# Antibody recognition of a tyrosine-bearing surface on a *Microvirga* protein

A tyrosine in a short helix, enclosed by both antibody chains, was the most distinctive residue of the site on this target, a putative membrane protein from *Microvirga*. All structures and binding outcomes described here were predicted, and none was measured.

Target sequence: MTDRSLRLGRISLAACLALLAASAQALGQSHPMTLRMACAQARALVATQGAIVLSTSPFTYDRYVGAYGYCALGEIATPAWVPTADVAECPVGYRCLGRNVPSRN

Starting antibody Fv: VH: EVQLVQSGAEVKKPGASVKVSCKASGYTFTDYEMHWVRQAPGQGLEWIGYIFPKKGKTTYRRKFQGRVTMTADTSTSTVYMELSSLRSEDTAVYYCARLLIFKSLNPKGYWGQGTLVTVSS VL: DVQVTQSPSSLSASVGDRVTITCRSSQSLEYSGGFYLLSWYLHKPGKAPQLLIYEGSNRASGVPDRFSGSGSGTDFTLTISSLQPEDFATYYCQQYYTPPITFGQGTKVEIK

In silico complex, binder last:
């Protein structure tokens, strides 16, 4: 009697934990955060990944690339930096900007 | 160890085409651009363009646009540069190179041994 | 396009001399505080070019301490503090800020 109820309770708890884990994954909290990295780590991450989306603050993110060839036709590879834990302007590679977008930082 | 091994010297007549190969080894071929640079006798280094094998993307210097074609064969880790409508001023040593952009964590430029292309009547 | 121009076109020096070569860019090569997208190469006839300096001032792997790069913005200098016999070559600066990649016209360092 109690064994059946305990099993059902464990299954229900496991289902709830699985749903909470899936909800956390759906929030897209997987972008690496540059403010929690050393500059060397951020540079290494872009270099090894080739192209990667990085969060540069709790509210901002962008795509950074380590080679010109990661930019689409009609985009210009523009040198870019990110803030890191130890360097305010860590050079990590390029952003891919359209020809009509002003070239800033 | 990264190695870039190029095809041998070529002698061509004006108006012909030449296709130079560059076989890469010692790294993940598709992860890096391959650049081509030439040096004419008594001249400096001149960039021609690049190919990015992962995406098949090419970018050529404007003066070569329409005369140069770069291709990559990922099964053999080989890039090719074909230059058409050859003129005497195209006589040069042609290099393939994995130039430093930002891809390397411990940068060292890697260059092929060079291929002499002679264009003469 | 970004142009880079070297000075001098050639120079004569003796072993042990201090040599300086300058490179000027048509636009700033700075992309973040103290980082510049300019490299220096050494090139000898019959050999492939060899990277000496990247990011304006960083020595490439295996490059001796006598080679140093400095400068900022549009003006860059390669210095060889004590010239060795193997240093007689042609030197090129190269910008990699944006395509097309461009090289300086070269500086030939000859034995006096």
């Amino acid at each position: 009697m109690t064994d059946r109820s305990l099993r059902l309770g464990r299954i229900s708890l496991a289902a709830c934990l699985a749903l909470l884990a899936a909800s956390a994954q759906a929030l897209g909290q997987s972008h690496p955060m540059t403010l929690r990295m050393a500059c060397a780590q951020a540079r290494a991450l872009v270099a090894t990944q080739g192209a990667i989306v990085l969060s540069t603050s709790p509210f901002t993110y962008d795509r950074y690339v380590g080679a010109y060839g990661y930019c689409a036709l009609g985009e210009i590879a523009t040198p870019a930096w990110v803030p890191t834990a130890d360097v305010a302007e860590c050079p990590v590679g390029y952003r891919c900007l359209g020809r009509n977008v002003p070239s800033r930082n | 160890e990264v190695q870039l091994v190029q095809s041998g010297a070529e002698v061509k007549k004006p108006g012909a085409s030449v296709k130079v190969s560059c076989k890469a080894s010692g790294y993940t071929f598709t992860d890096y651009e391959m650049h081509w640079v030439r040096q004419a006798p008594g001249q400096g280094l001149e960039w021609i363009g690049y190919i990015f094998p992962k995406k098949g993307k090419t970018t050529y210097r404007r003066k070569f646009q329409g005369r140069v074609t770069m291709t990559a064969d990922t099964s053999t880790s080989t890039v090719y540069m074909e230059l058409s409508s050859l003129r005497s001023e195209d006589t040069a040593v042609y290099y393939c190179a994995r130039l430093l952009i930002f891809k390397s964590l411990n940068p060292k430029g890697y260059w092929g041994q060079g291929t002499l292309v002679t264009v003469s009547s | 396009d970004v142009q880079v121009t070297q000075s001098p076109s050639s120079l004569s020096a003796s072993v042990g001399d201090r040599v300086t070569i300058t490179c000027r860019s048509s636009q700033s090569l700075e992309y973040s505080g103290g980082f510049y997208l300019l490299s220096w190469y050494l090139h000898k006839p019959g050999k492939a070019p060899q990277l000496l300096i990247y990011e304006g001032s960083n020595r490439a792997s295996g490059v001796p301490d006598r080679f140093s790069g400095s400068g900022s913005g549009t003006d860059f200098t390669l210095t060889i503090s004590s010239l060795q016999p193997e240093d007689f070559a042609t030197y090129y600066c190269q910008q990699y800020y944006t395509p097309p990649i461009t090289f300086g016209q070269g500086t030939k360092v000859e034995i006096k």

The prefixes H: and L: mark the antibody's heavy and light chains, each numbered sequentially. Unprefixed residues, including that tyrosine, Tyr68, belong to the target. Each variant was built on and compared with the baseline, the best design up to that point.

## The Tyr68 helix and the neighbouring strands

H:Glu33→Ala/H:Phe102→Pro was examined in silico and looked like a much weaker binder. The glutamate had hydrogen-bonded to the backbone of Tyr68 and Gly69, while the phenylalanine lay against Gly93 and Tyr94. The variant could not be placed reliably, and either loss may have been responsible.

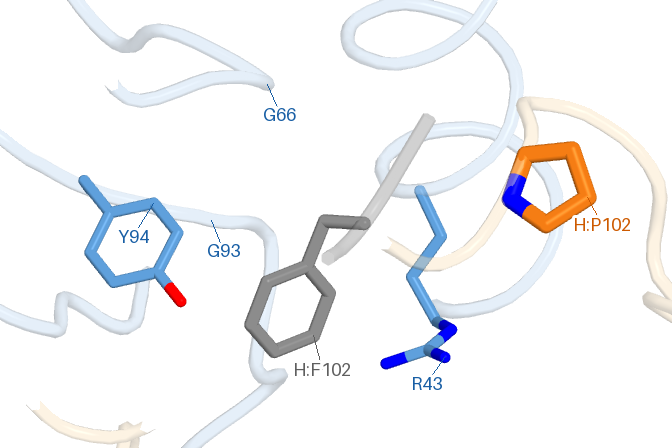
H:Phe102→Pro overlaid on the baseline pose, with the old side chain in gray, the new in orange, and target Arg43, Gly66, Gly93 and Tyr94 in blue. Throughout, dashed lines are the polar contacts of just the one model drawn; some don't hold up in repeat predictions, and the text doesn't count them.

L:Tyr97→Leu/L:Ile101→Val gave a far worse predicted binder. These CDR-L3 residues had rested on Pro79 and Tyr68, respectively. No dependable complex emerged, suggesting that hydrophobicity alone could not replace the size or shape of at least one.

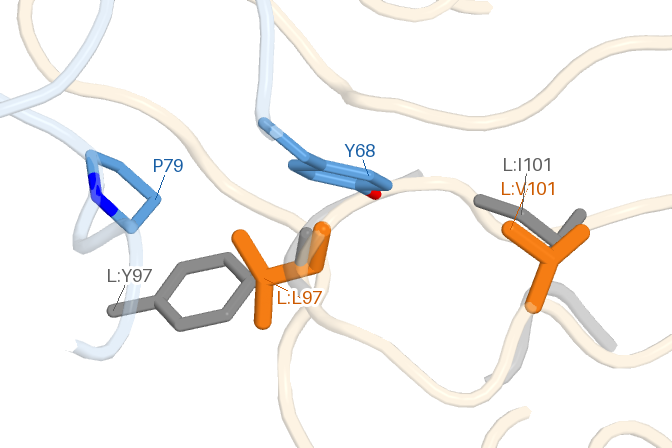
L:Tyr97→Leu/L:Ile101→Val beside Tyr68 and Pro79.

The net result of H:Phe52→Gln/L:Phe35→Ile was much poorer computed binding. The heavy-chain ring had covered Gly69 and Tyr70, and the light-chain ring Pro91. With both flat surfaces removed, the antibody's position became uncertain.

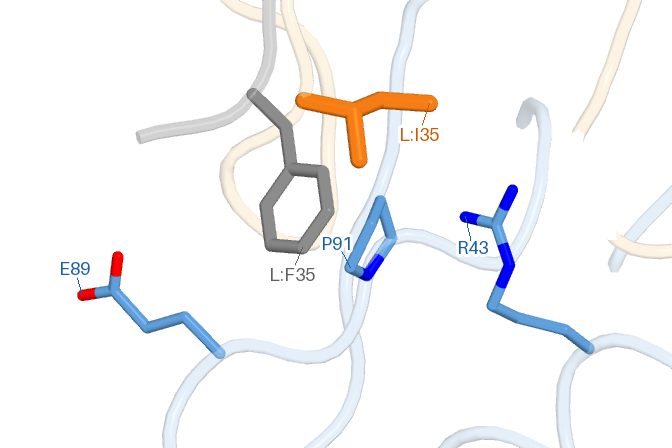
L:Phe35→Ile overlaid on the baseline pose near Arg43, Glu89 and Pro91.

When modelled, H:Glu33→Thr/L:Tyr31→Leu appeared to be a severe setback. Threonine was probably too short to reproduce the glutamate's hydrogen bonds. Leucine lacked both the ring that met Pro79 and Pro91 and the hydroxyl suited to bonding the backbone of Val92 and Gly93. No trustworthy structure was available to separate these explanations.

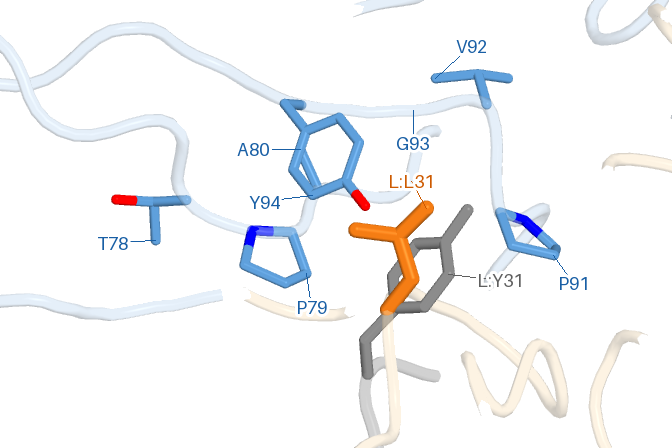
L:Tyr31→Leu overlaid on the baseline pose among Pro79, Ala80, Pro91, Val92 and Gly93.

## Glu89 and the margins of the site

L:Glu30→Arg produced a better predicted binder and became the baseline. The CDR-L1 glutamate had made no persistent contact, whereas arginine formed a salt bridge with Glu89 in a target loop. Complementary charge was the likely benefit, although H:Phe102 also gained contact with Arg43 and a backbone hydrogen bond to Tyr94.

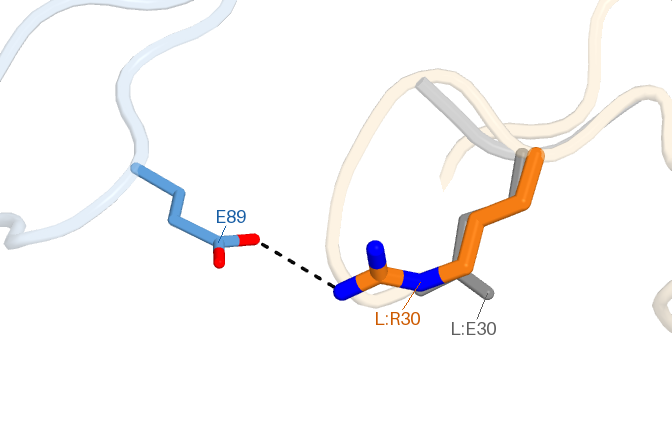
L:Glu30→Arg beside Glu89.

On balance, L:Gly33→Tyr/L:Thr98→Ile left predicted binding about the same and was not retained. The tyrosine's backbone bonded to Glu89, which glycine had only grazed. Isoleucine exchanged a hydrogen bond to the Ala77 backbone for packing against Ile76, and H:Phe102 lost its bond to Tyr94, so gains and losses may have cancelled.

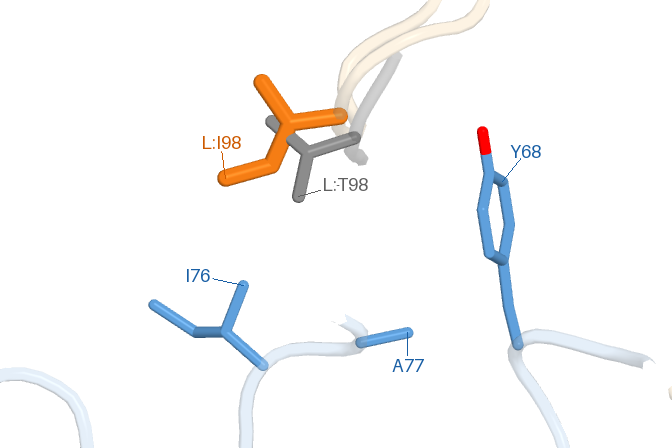
L:Thr98→Ile with Tyr68, Ile76 and Ala77.

Assessed computationally, H:Lys55→Asn/H:Lys103→Tyr looked neutral and was also set aside. Asparagine bonded to the Gly69 backbone instead of leaning on Tyr70, and tyrosine met Arg43 where lysine had touched Ala47 and Gly66. Contacts elsewhere were both made and broken, with no evident net advantage.

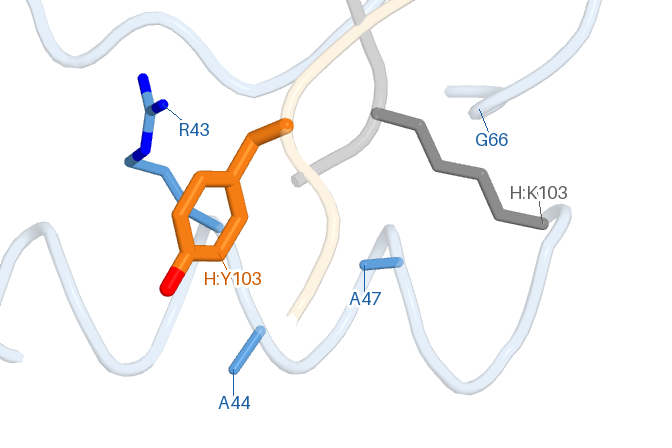
H:Lys103→Tyr with Arg43, Ala44, Ala47 and Gly66.

## The Gly69–Tyr70 surface

H:Phe52→Ile yielded a far worse binder in the prediction. No credible arrangement remained once this CDR-H2 ring was removed from Gly69 and Tyr70. Because the mutation stood alone, it implicated this position directly. Glycine leaves the backbone exposed, and a flat ring probably fitted there better than a branched chain.

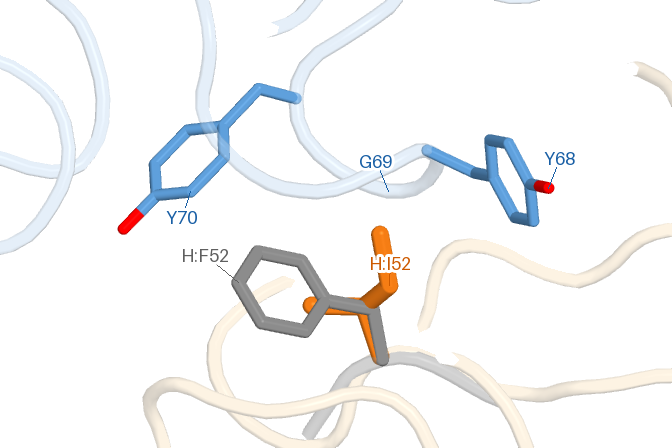
H:Phe52→Ile overlaid on the baseline pose beside Tyr68, Gly69 and Tyr70.

The verdict on H:Phe52→Gln/L:Thr98→Lys was much poorer predicted binding. It removed the same ring, along with the threonine that bonded to Ala77, and left the complex poorly defined. Losing the ring may have sufficed, though the lysine could have contributed.

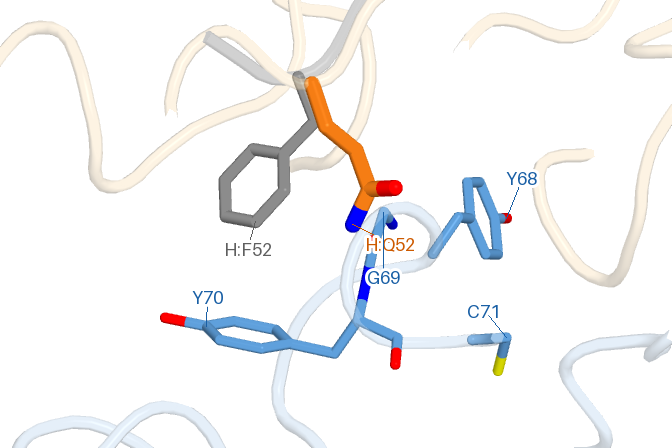
H:Phe52→Gln overlaid on the baseline pose near Tyr68, Gly69, Tyr70 and Cys71.

## The Glu89 loop and the central helix

In silico, H:Asn106→Asp/L:Gly33→Leu emerged as a large improvement and became the baseline. Neither residue at H:106 touched the target consistently, while the leucine's backbone bonded to Glu89. In CDR-H3, H:Ile101 gained a backbone bond to Tyr94, and H:Phe102 traded Pro91 and Tyr94 for Val46 and Ala47. Tyrosine at L:33 had bonded similarly in a neutral variant, so the CDR-H3 repacking may have mattered more. The contacts did not reveal which mutation was responsible.

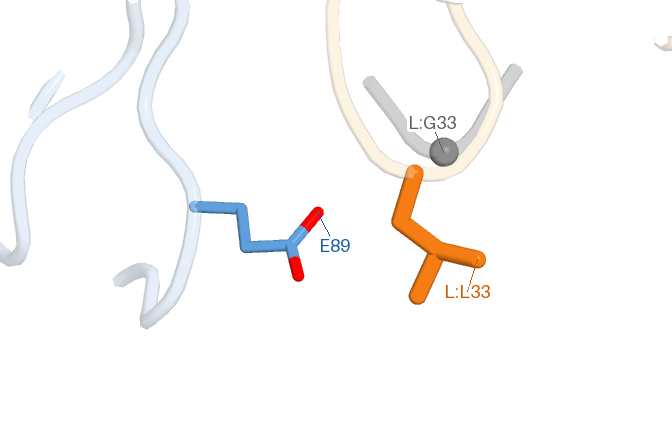
L:Gly33→Leu beside Glu89.

H:Glu33→Ala/L:Pro99→Asn made a far worse modelled binder. Both original residues had pressed against Tyr68, one from each chain. The variant had no well-supported placement, plausibly because the enclosure around that tyrosine was disrupted.

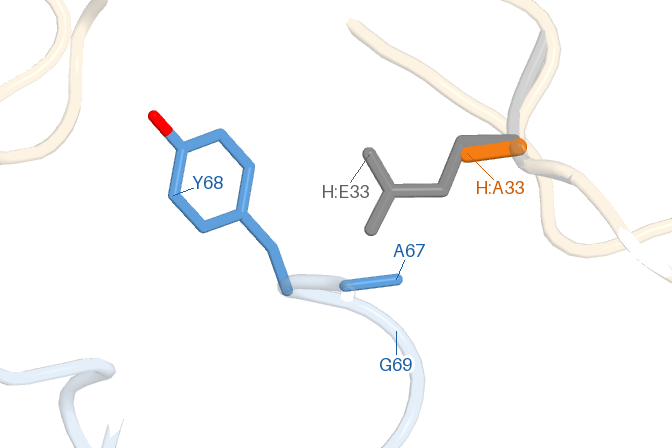
H:Glu33→Ala overlaid on the baseline pose beside Ala67, Tyr68 and Gly69.

For L:Ser32→Glu/L:Thr98→Asp, the outcome was sharply reduced predicted binding. Serine had fitted against Trp81, Glu89 and Pro91, and threonine had bonded to the Ala77 backbone. Crowding or repulsion near Glu89 was plausible, but remained conjecture without a reliable complex.

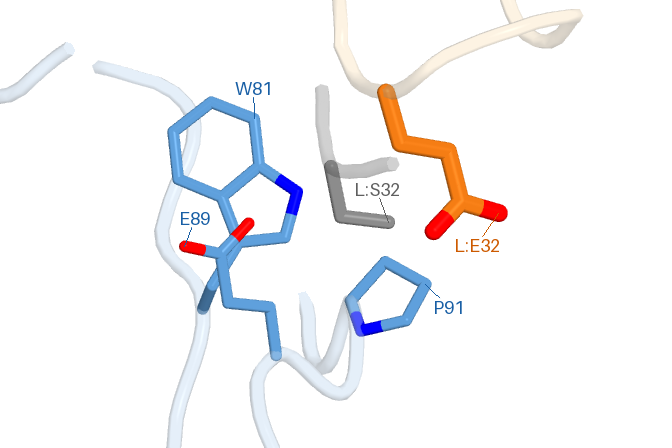
L:Ser32→Glu with Trp81, Glu89 and Pro91.

Tested by computation, H:Phe52→Leu/L:Tyr96→His appeared to weaken binding. Leucine still covered Gly69 and Tyr70, and histidine kept the backbone-mediated bonds to Tyr68 and Tyr94. However, the hydrogen bonds from H:Lys54 to Tyr70 and from H:Lys57 to Cys71 disappeared, perhaps outweighing new light-chain packing on Ala80 and Pro91.

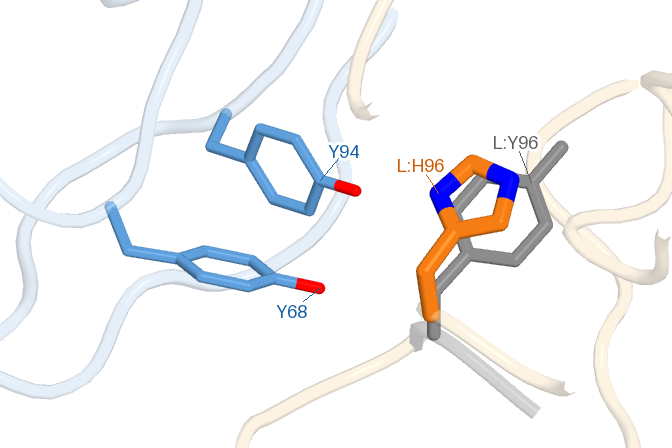
L:Tyr96→His with Tyr68 and Tyr94.

H:Lys57→Glu resulted in a far worse predicted binder. Lysine had lain along Gly69 and Cys71 and bonded to the latter's backbone, whereas glutamate only brushed this stretch. H:Lys54 also lost Tyr70, and L:Thr98 its bond to Ala77. A carboxylate cannot donate a hydrogen bond to a backbone carbonyl, which probably explained part of the decline.

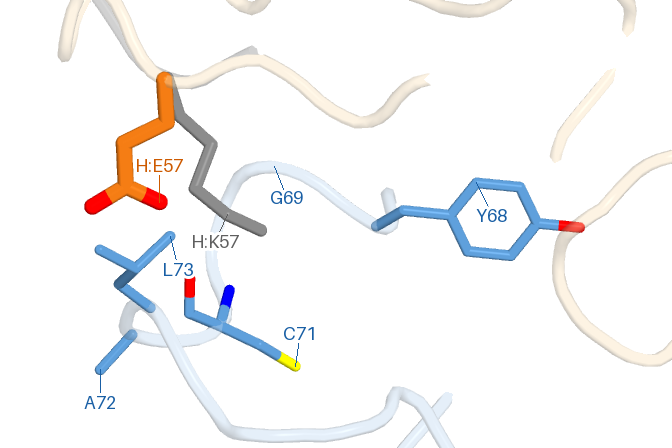
H:Lys57→Glu near Gly69, Cys71, Ala72 and Leu73.

## The Arg43 helix and the proline patch

The overall effect of H:Lys103→Tyr/L:Tyr31→Phe was improved predicted binding, and both were carried forward. The lysine had no lasting contact in this baseline, but tyrosine lay across Arg43, Ala44 and Ala47. Phenylalanine gave up a hydrogen bond to Gly93 while preserving the packing on Pro79, Pro91 and Gly93. Broader coverage of the helix may have helped, although the same tyrosine had appeared in a neutral variant and neither mutation was tested alone.

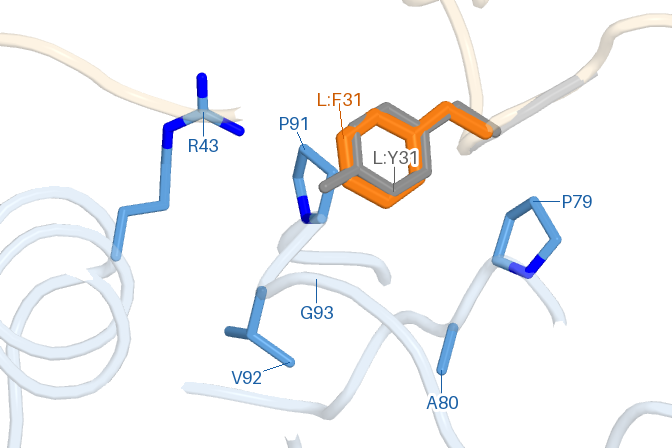
L:Tyr31→Phe among Pro79, Ala80, Pro91, Val92 and Gly93.

In the calculations, H:Glu33→Met/L:Ser32→Phe looked much weaker than the baseline. Methionine offered length without the carboxylate that bonded to Tyr68 and Gly69. Phenylalanine added bulk where serine had sat against Trp81 and bonded to the Glu89 backbone. Either could have explained the absence of a convincing complex.

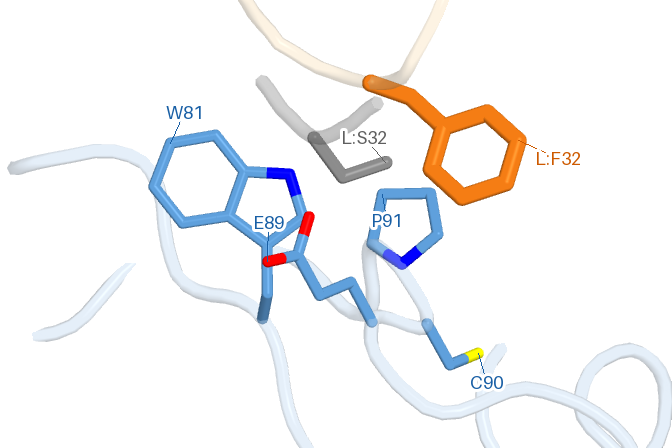
L:Ser32→Phe with Trp81, Glu89, Cys90 and Pro91.

## The interface as a whole

The best design carried H:Lys103→Tyr/H:Asn106→Asp/L:Glu30→Arg/L:Tyr31→Phe/L:Gly33→Leu. It was predicted to bind far better than the starting antibody, through a confidently modelled interface.

Final sequence: VH: EVQLVQSGAEVKKPGASVKVSCKASGYTFTDYEMHWVRQAPGQGLEWIGYIFPKKGKTTYRRKFQGRVTMTADTSTSTVYMELSSLRSEDTAVYYCARLLIFYSLDPKGYWGQGTLVTVSS VL: DVQVTQSPSSLSASVGDRVTITCRSSQSLRFSLGFYLLSWYLHKPGKAPQLLIYEGSNRASGVPDRFSGSGSGTDFTLTISSLQPEDFATYYCQQYYTPPITFGQGTKVEIK

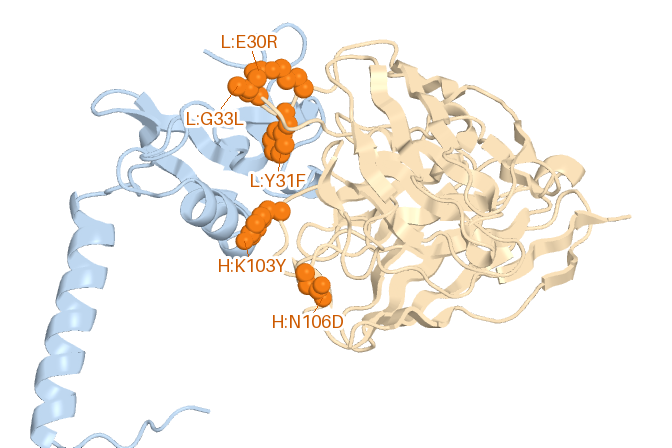
The final complex, with the target in pale blue, the antibody in pale orange and side chains that differ from the start as orange spheres.

At the Tyr68 helix, the predictions favoured an aromatic ring at H:52 and a hydrogen-bond-donating lysine at H:57, each supported by a single mutation. They also favoured keeping H:Glu33 and the CDR-L3 packing residues L:Tyr97, L:Pro99 and L:Ile101, although these were only changed in paired mutations.

Near Glu89 and the prolines, they favoured a positive charge at L:30, a small polar residue at L:32, and rings at L:31 and L:35, with no hydroxyl required at L:31. H:Phe102 and H:Tyr103 supplied aromatic cover for the Arg43 helix, while H:Asp106 and L:Leu33 were supported only as a pair. The features to avoid were non-aromatic replacements at H:52, loss of the H:33 carboxylate, acidic residues at H:57 or L:30 and, less certainly, bulk or negative charge at L:32.